Engineer: The target is 4a-hydroxytetrahydrobiopterin dehydratase from an Armatimonadota bacterium.

Target sequence: MMTCLSEDEATTRLQGLPGWRICEEGIRKTYAFRSFREAIEFTQAVAEIAEAYKHVPLIEIRRNEVTITFPPQGGCGISDLDIALATHMDLAQE

Starting minibinder, the first reference: MEEAAEALREFAKILRKIADESDGEEYEIILRPTEEPLEPSESPDELIRNLNGGLTVRIRKLPPR

Backbone model:
């Protein structure tokens, strides 16, 4: 069960997650890699994380960049689950 | 949700195939919830694939920089 966060609570949680931003699309980060293959390898890790948490973000790969977006859902702008996956993805980077 | 998990595994296979077969080409690849009605691809550079679990992948070859 996910818990909705206020914008202030989300801002506090995101202080530990560099590059994640709050925007109208929810929270979003663009990861940059040295090659398309590295972007793909990261995205495969993202897919595994999403499967494990049963929570799927919007995923966009464009050239060597991967953009992950957790959109607002069900009256929740940002949820604790969004933050958990964002944290896991940052740890999986590199 | 076994269907979403299967869709994510299929997505990973698609990614691996593109990476293995790419020859310096650059792509835009988007995974998102399936929207109805689906439009067929409007471009020969674009593939749209419905996966199980309510997810759609769109793959578009990008022009060189």
């Amino acid at each position: 069960m996910m818990t909705c966060l206020s914008e202030d609570e989300a801002t506090t949680r995101l202080q530990g997650l560099p590059g994640w931003r709050i925007c109208e699309e929810g929270i979003r980060k663009t990861y940059a890699f040295r090659s398309f293959r590295e972007a793909i390898e990261f995205t495969q890790a993202v897919a595994e994380i999403a499967e494990a948490y049963k929570h799927v973000p919007l995923i966009e790969i464009r050239r060597n960049e991967v953009t992950i977006t957790f959109p607002p859902q069900g009256g929740c702008g940002i949820s604790d689950l969004d933050i958990a996956l964002a944290t896991h993805m940052d740890l999986a980077q590199e | 949700m076994e269907e979403a998990a299967e869709a994510l595994r299929e997505f990973a296979k698609i990614l691996r195939k593109i990476a293995d077969e790419s020859d310096g080409e650059e792509y835009e690849i988007i995974l998102r919830p399936t929207e109805e009605p689906l439009e067929p691809s409007e471009s020969p550079d674009e593939l749209i694939r419905n996966l199980n679990g309510g997810l759609t992948v769109r793959i578009r070859k990008l022009p060189p920089r």

Every structure and effect discussed here is computed: the label on each variant comes from how a structure prediction model scores the interface, not from a laboratory assay.

The first variant carries three mutations: asparagine in place of Ala5 in the first helix, aspartate in place of Glu28 in the first strand, and tyrosine in place of Leu62 in the loop near the C-terminus. How does it fare?

Analyst: The predicted effect is negative, so the reference stays. Binder Glu28 forms a salt bridge with target Arg62; Asp28 only rests against that arginine. Leu62 touches target Arg62 and Arg63, while Tyr62 keeps just Arg63. Asn5 still sits against target Glu51, as Ala5 does. Aspartate's shorter side chain may explain the lost salt bridge, but the three mutations can't be separated.

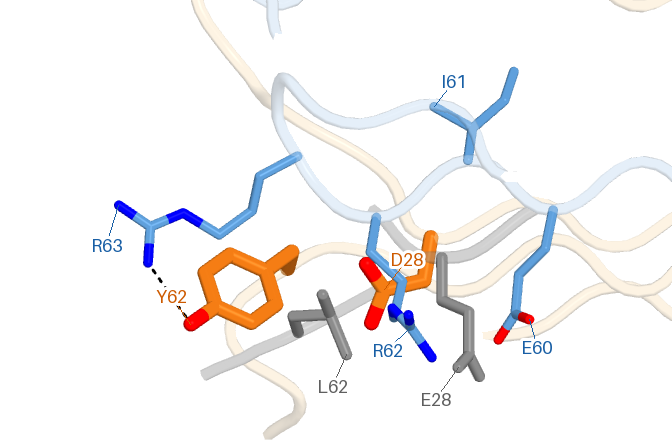
Close-up of aspartate 28 and tyrosine 62 near target Glu60, Ile61, Arg62 and Arg63, with the old side chains gray, the new ones orange and the target's residues blue. Dashes in these pictures mark polar contacts in a single prediction; a bond that most other predictions lack is treated as absent in the text.

Engineer: Next is a single mutation in the first helix: tyrosine in place of Leu8.

Analyst: That variant comes out behind in the prediction, and the reference is unchanged. Leu8 lies against target Ala47, Ala50, Glu51 and Val56. Tyr8 keeps all of these but Glu51, reaches Pro57 and Ile59, and its side chain hydrogen-bonds to the backbone of Pro57. Binder Leu55, meanwhile, loses Val56. So more contacts don't mean a better prediction. Perhaps bringing a polar hydroxyl to a largely nonpolar patch costs more than the hydrogen bond returns.

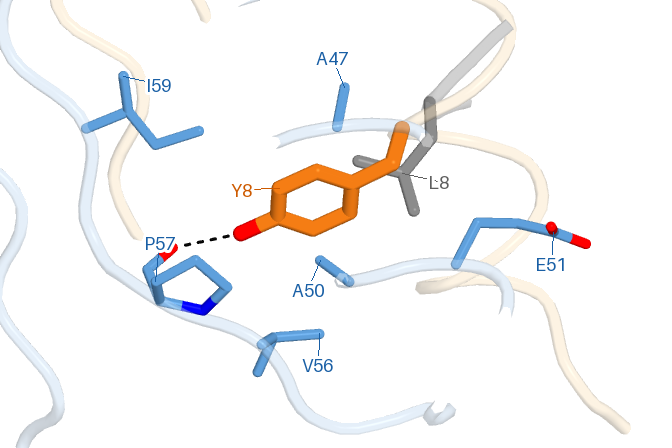
Close-up of tyrosine in place of Leu8, with target Ala47, Ala50, Glu51, Val56, Pro57 and Ile59.

Engineer: Now three mutations together, all in the first helix: tryptophan in place of Leu8, arginine in place of Ala12, and leucine in place of Ala19.

Analyst: This one is predicted to be advantageous, and it becomes the new reference. Trp8 keeps all four of Leu8's target neighbors and adds Ile59. Arg12 retains the backbone hydrogen bond to target Gln44, while its side chain lies along Gln44, Ala47 and Glu48 and forms a salt bridge with Glu51. Binder Arg9 gives up its own salt bridge with Glu51. Leu19 loses Ala19's backbone hydrogen bond to target Arg37, but covers Phe36 and Arg37 as well as Ile40. Larger nonpolar surface and a well-placed positive charge probably both help; their shares are unknown.

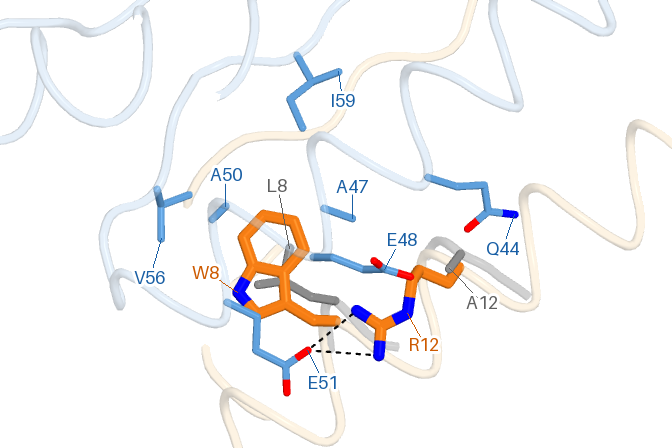
Close-up of tryptophan in place of Leu8 and arginine in place of Ala12, with target Gln44, Ala47, Glu48, Ala50, Glu51, Val56 and Ile59.

Engineer: From that reference, alanine replaces Leu31 in the first strand, with nothing else altered.

Analyst: Predicted binding is weaker, so the mutation is not kept. Leu31 does two jobs: its backbone pairs with the backbone of target Ile59, and its side chain covers that same residue. Ala31 keeps the pairing and loses the cover. Binder Arg9 regains its salt bridge with Glu51 and Trp8 reaches Pro57, yet Leu55 comes away from Val56. As this is a single mutation, the likely reason is alanine's small size, which leaves Ile59 less well buried.

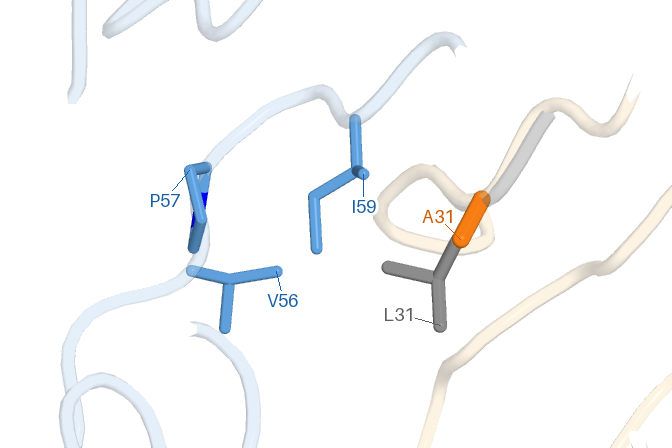
Close-up of alanine in place of Leu31, with target Val56, Pro57 and Ile59.

Engineer: What about aspartate in place of Ile18 in the first helix, leucine in place of Glu26 in the loop before the first strand, and isoleucine in place of Pro33 near that strand's end?

Analyst: The three together are predicted to be strongly damaging, and the reference holds. The model no longer places the binder with any confidence, so there are no new contacts to interpret. In the reference, Ile18 lies on target Phe36, Glu26 forms a salt bridge with Arg63, and Pro33 rests on Val56. Putting a negative charge beside Phe36 while removing the one that faces Arg63 is a plausible cause, though no single mutation can be blamed.

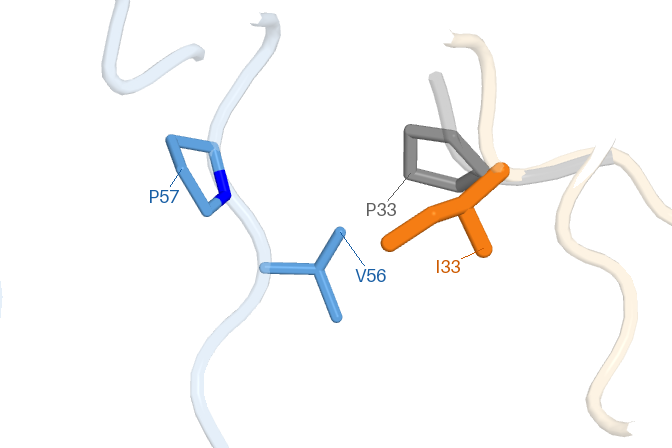
Close-up of isoleucine in place of Pro33, laid onto the earlier design's pose, with target Val56 and Pro57.

Engineer: Leucine in place of Glu26 appears again, this time with valine in place of Leu19 in the first helix and tryptophan in place of Leu31 in the first strand.

Analyst: It falls far behind in the prediction, and nothing is carried forward. Leu26 still touches target Arg63, but the salt bridge is gone. Val19 keeps Arg37 and Ile40 and loses Phe36. Trp31 retains both the pairing and the packing at Ile59, and its side chain adds a hydrogen bond to the backbone of Pro57. Elsewhere, binder Phe11 loses Ala47 and Leu55 loses Val56. The missing charge partner for Arg63 may matter most, but that is a guess within a group of three.

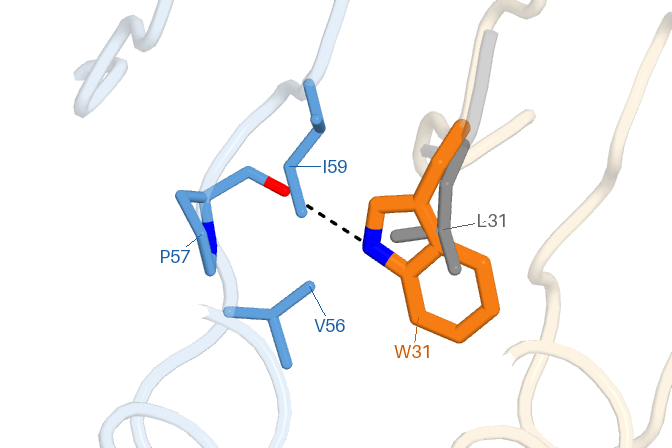
Close-up of tryptophan in place of Leu31, with target Val56, Pro57 and Ile59.

Engineer: Then tyrosine in place of Ile30 and methionine in place of Arg32, both in the first strand, plus glycine in place of Leu55 in the third strand.

Analyst: Again the predicted effect is negative, and large; the reference remains. Tyr30 keeps target Glu60 and gains Leu58. Arg32 barely reaches Leu58 to begin with, and Met32 has no lasting contact. Gly55 loses Val56 altogether. Further off, binder Arg12 lets go of Gln44. Glycine has no side chain with which to cover Val56, which probably contributes, but the drop belongs to the whole set.

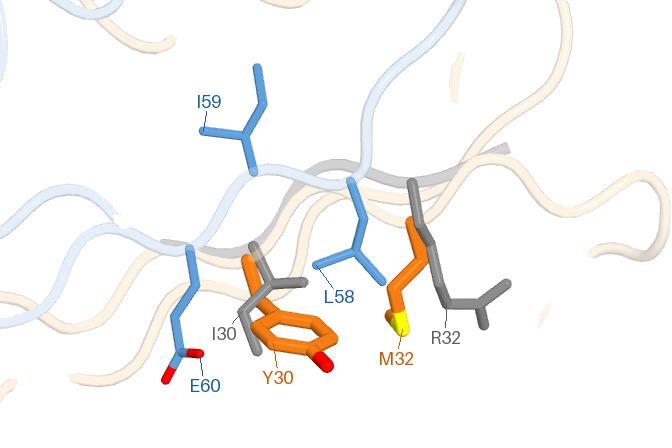
Close-up of tyrosine in place of Ile30 and methionine in place of Arg32, with target Leu58, Ile59 and Glu60.

Engineer: Position 30 alone, then: leucine in place of Ile30.

Analyst: That mutation is predicted to be tolerated, coming out about level, so the reference is kept. Ile30 lies against target Glu60; Leu30 only grazes Glu60 and Ile59. Binder Glu28 also ends up near Glu60, a like charge. The two side chains are similar in size and equally nonpolar, which may be why so little changes.

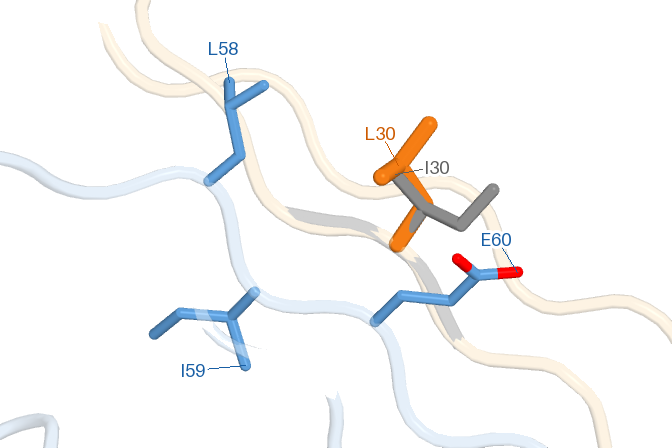
Close-up of leucine in place of Ile30, with target Leu58, Ile59 and Glu60.

Engineer: The next variant has tyrosine in place of Trp8 in the first helix, with tryptophan in place of Tyr27 and histidine in place of Ile29 in the first strand.

Analyst: Predicted binding is far weaker, and the reference is untouched. The binder's placement is no longer confident, so only the old contacts can be described. Trp8 covers the patch from target Ala47 to Ile59, Tyr27 lies on Phe36 and pairs backbone to backbone with Arg63, and Ile29 both pairs with and covers Ile61. Histidine is more polar than isoleucine and probably suits Ile61 less well, but the three effects are entangled.

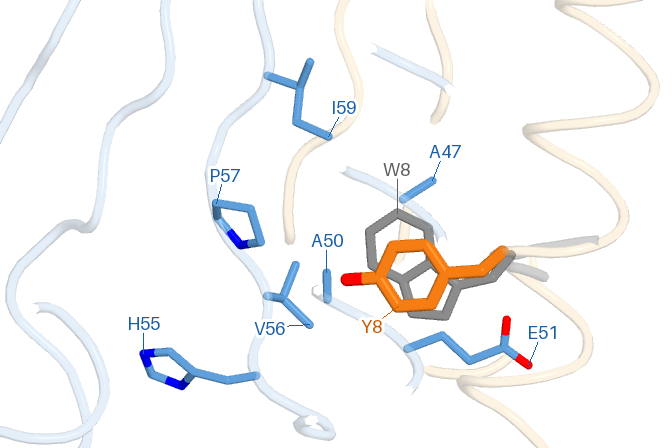
Close-up of tyrosine in place of Trp8, with target Ala47, Ala50, Glu51, His55, Val56, Pro57 and Ile59.

Engineer: Here the mutations look milder: leucine in place of Ala5 and isoleucine in place of Leu15, both in the first helix, and phenylalanine in place of Tyr27 in the first strand.

Analyst: Mild on paper, but predicted to be severely damaging, so none is adopted. Leu5 gains contact with target Glu51 and Lys54. Leu15 touches Ile40, Thr43 and Gln44, whereas Ile15 keeps only Ile40. Phe27 stays on Phe36 but loses the backbone pairing with Arg63. Isoleucine's different branching may leave it less able to reach all three of Leu15's neighbors. How much each mutation costs is unresolved.

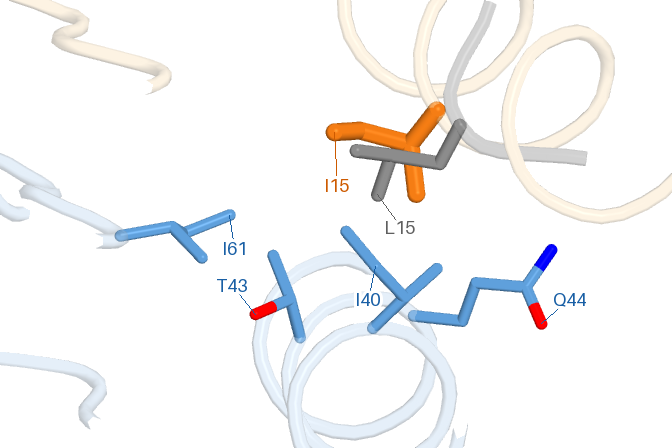
Close-up of isoleucine in place of Leu15, with target Ile40, Thr43, Gln44 and Ile61.

Engineer: Now three mutations toward smaller side chains: leucine in place of Trp8, alanine in place of Leu31 and alanine in place of Pro33.

Analyst: The prediction shows no clear change, and the reference stays. Leu8 loses target Ala47 and Ile59, Ala31 keeps only its backbone pairing with Ile59, and Ala33 has no steady contact. Binder Arg9 and Arg12 gain salt bridges with Glu51 and Glu48, respectively. Since alanine at 31 is unfavorable alone, something here seems to offset it; the contacts don't settle what.

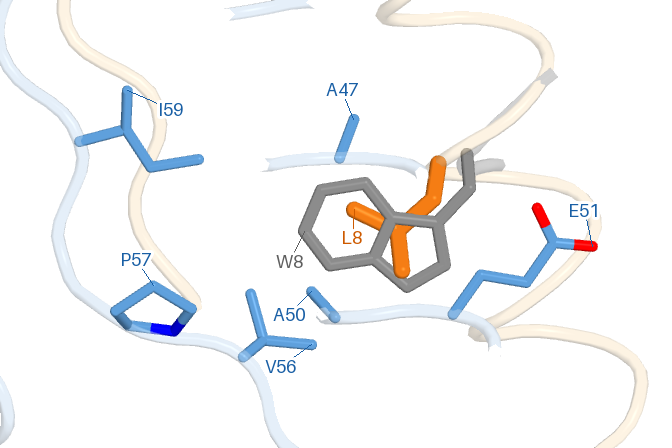
Close-up of leucine in place of Trp8, with target Ala47, Ala50, Glu51, Val56, Pro57 and Ile59.

Engineer: Take one of those by itself: alanine in place of Pro33.

Analyst: It comes out ahead in the prediction and becomes the new reference. The contacts don't explain why: Pro33 rests on target Val56, and Ala33 barely meets it. One possibility is that losing proline's rigid ring lets the strand settle more easily, but nothing in the interface confirms this.

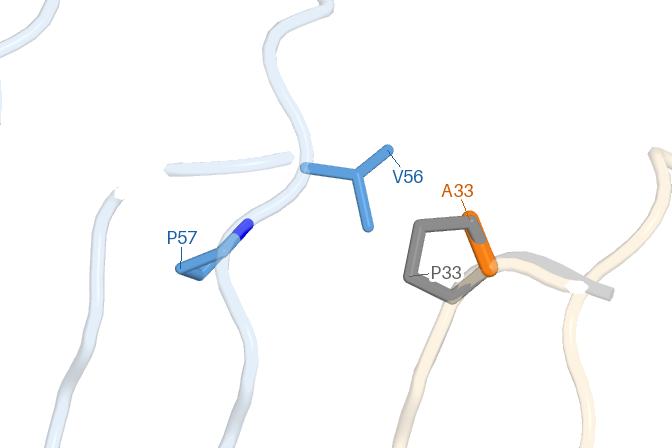
Close-up of alanine in place of Pro33, with target Val56 and Pro57.

Engineer: With Ala33 in place, consider glutamate for Tyr27 and tyrosine for Leu31 in the first strand, plus tyrosine for Leu55 in the third.

Analyst: The variant is predicted to be highly damaging, so the reference is retained. Glu27 still pairs through its backbone with target Arg63 but leaves Phe36. Tyr31 keeps Ile59 and adds Val56, and Tyr55 remains on Val56. Binder Arg12 loses its contacts with Gln44. Swapping an aromatic ring for a charged group beside Phe36 is the likeliest problem, though the two tyrosines may share in it.

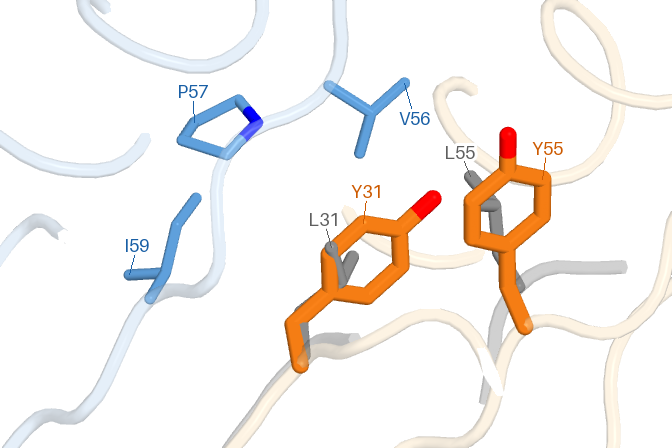
Close-up of tyrosine in place of Leu31 and of Leu55, with target Val56, Pro57 and Ile59.

Engineer: Back to position 30, with valine in place of Ile30.

Analyst: Essentially neutral in the prediction, so the reference does not change. Val30 lies against target Glu60 just as Ile30 does. The loss of one carbon seems to matter little here.

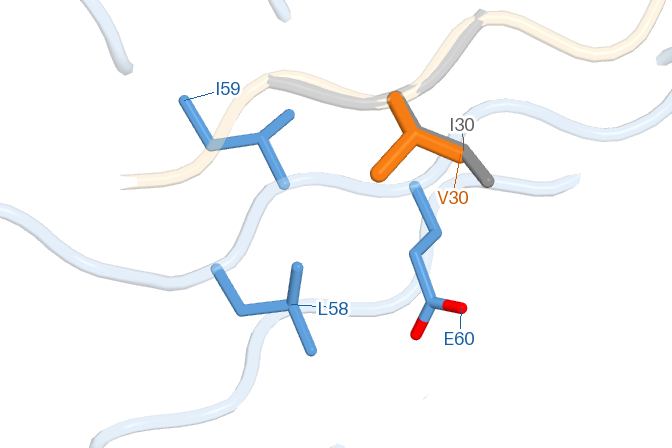
Close-up of valine in place of Ile30, with target Leu58, Ile59 and Glu60.

Engineer: Next, phenylalanine in place of Trp8 and valine in place of Ile18 in the first helix, with alanine in place of Leu31 in the first strand.

Analyst: Predicted binding is weaker, and the reference stands. Phe8 keeps target Ala47, Ala50, Glu51 and Val56 but no longer reaches Ile59. Ala31 also uncovers Ile59, while Val18 holds its place on Phe36. Less nonpolar cover over Ile59 is a reasonable explanation, and alanine at 31 is unfavorable alone, but the share owed to Phe8 is unclear.

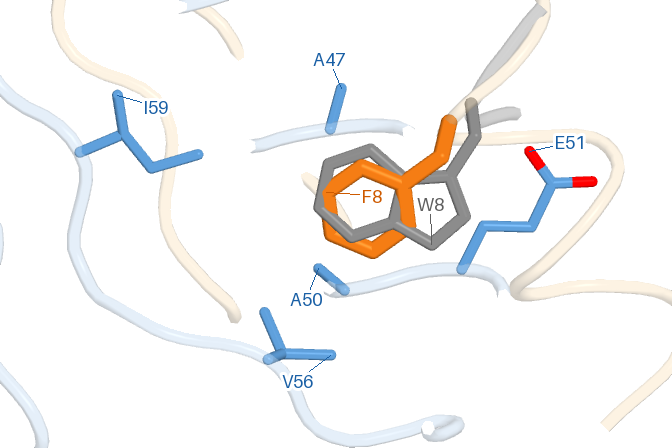
Close-up of phenylalanine in place of Trp8, with target Ala47, Ala50, Glu51, Val56 and Ile59.

Engineer: And three more in the first helix: tyrosine in place of Ala5, leucine in place of Arg12, and leucine in place of Arg16?

Analyst: This variant is predicted to be damaging, and the reference is kept. Arg12 loses the most: Leu12 still touches target Gln44 and Ala47, but the backbone hydrogen bond to Gln44 and the salt bridge with Glu51 are gone. Tyr5 makes firmer contact with Glu51 than Ala5, and Leu16 only brushes Gln44, as Arg16 does. Losing a positive charge opposite Glu51 probably hurts, with the other two mutations as possible contributors.

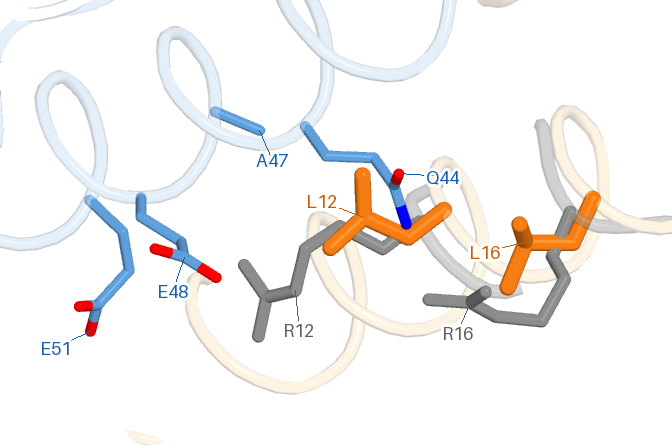
Close-up of leucine in place of Arg12 and of Arg16, with target Gln44, Ala47, Glu48 and Glu51.

Engineer: Now serine in place of Glu2 near the N-terminus, valine in place of Ile18 in the first helix, and valine in place of Ile30 in the first strand.

Analyst: The predicted effect is positive, and this variant becomes the reference. Its contacts give no reason. Val18 stays on target Phe36, Val30 stays on Glu60, and position 2 has no steady contact before or after. Valine at 30 is neutral alone, so the gain may come from either of the other mutations or from the combination.

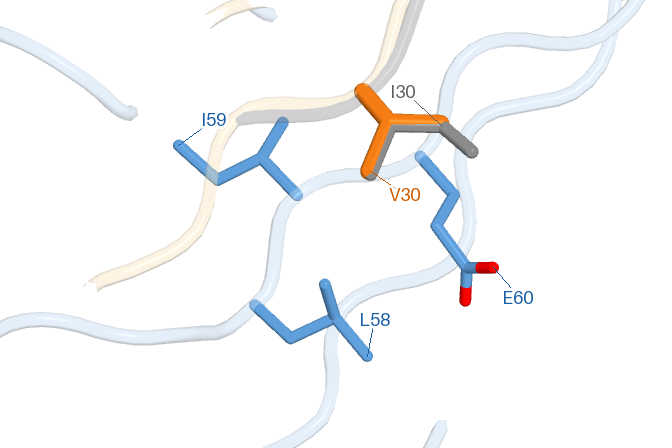
Close-up of valine in place of Ile30, with target Leu58, Ile59 and Glu60.

Engineer: Which design is the overall best?

Analyst: That last variant, predicted to be far ahead of the starting design. It carries Ser2, Trp8, Arg12, Val18, Leu19, Val30 and Ala33.

Final sequence: MSEAAEAWREFRKILRKVLDESDGEEYEIVLRATEEPLEPSESPDELIRNLNGGLTVRIRKLPPR

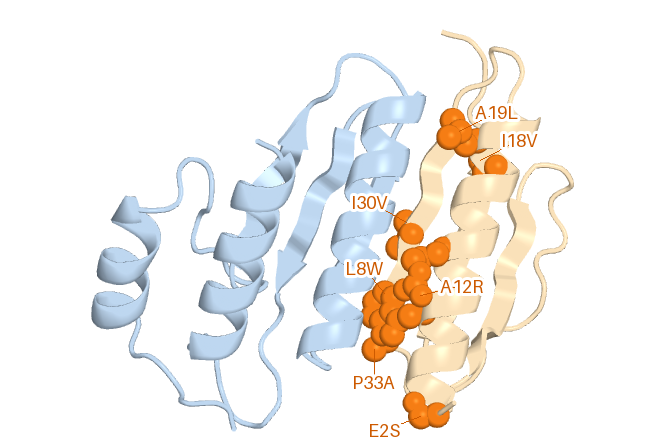
The whole final complex, with the target pale blue, the binder pale orange and the side chains that differ from the start shown as orange spheres.

Engineer: So what does this target want from a binder?

Analyst: The predictions favor a helix with a broad nonpolar face and a strand that pairs with the target's edge. On the helix, position 8 wants a large nonpolar side chain over target Ala47, Ala50, Val56 and Ile59. Tryptophan is in the best design, while tyrosine is unfavorable even alone against leucine. Leucine suits 15 and 19, and position 18, facing Phe36, accepts isoleucine or valine. Arginine at 12 answers Glu51.

On the strand, Leu31 should stay: alanine there is unfavorable alone, and tryptophan and tyrosine appear only in variants that do badly. Keeping Tyr27 against Phe36 and Ile29 against Ile61 also looks sensible, as does keeping Leu55 on Val56, though their replacements were never isolated. Position 30 is permissive among isoleucine, leucine and valine, and alanine beats proline at 33.

Charge matters at the edge. Glu26 and Glu28 pair with target Arg63 and Arg62, and variants lacking either salt bridge do worse, always with other mutations present. What to avoid, then, is trimming the cover over Ile59, placing acidic groups beside Phe36, or removing those that face the arginines. Binder Arg60 and Arg65 still sit near these like-charged arginines, an untested weak point.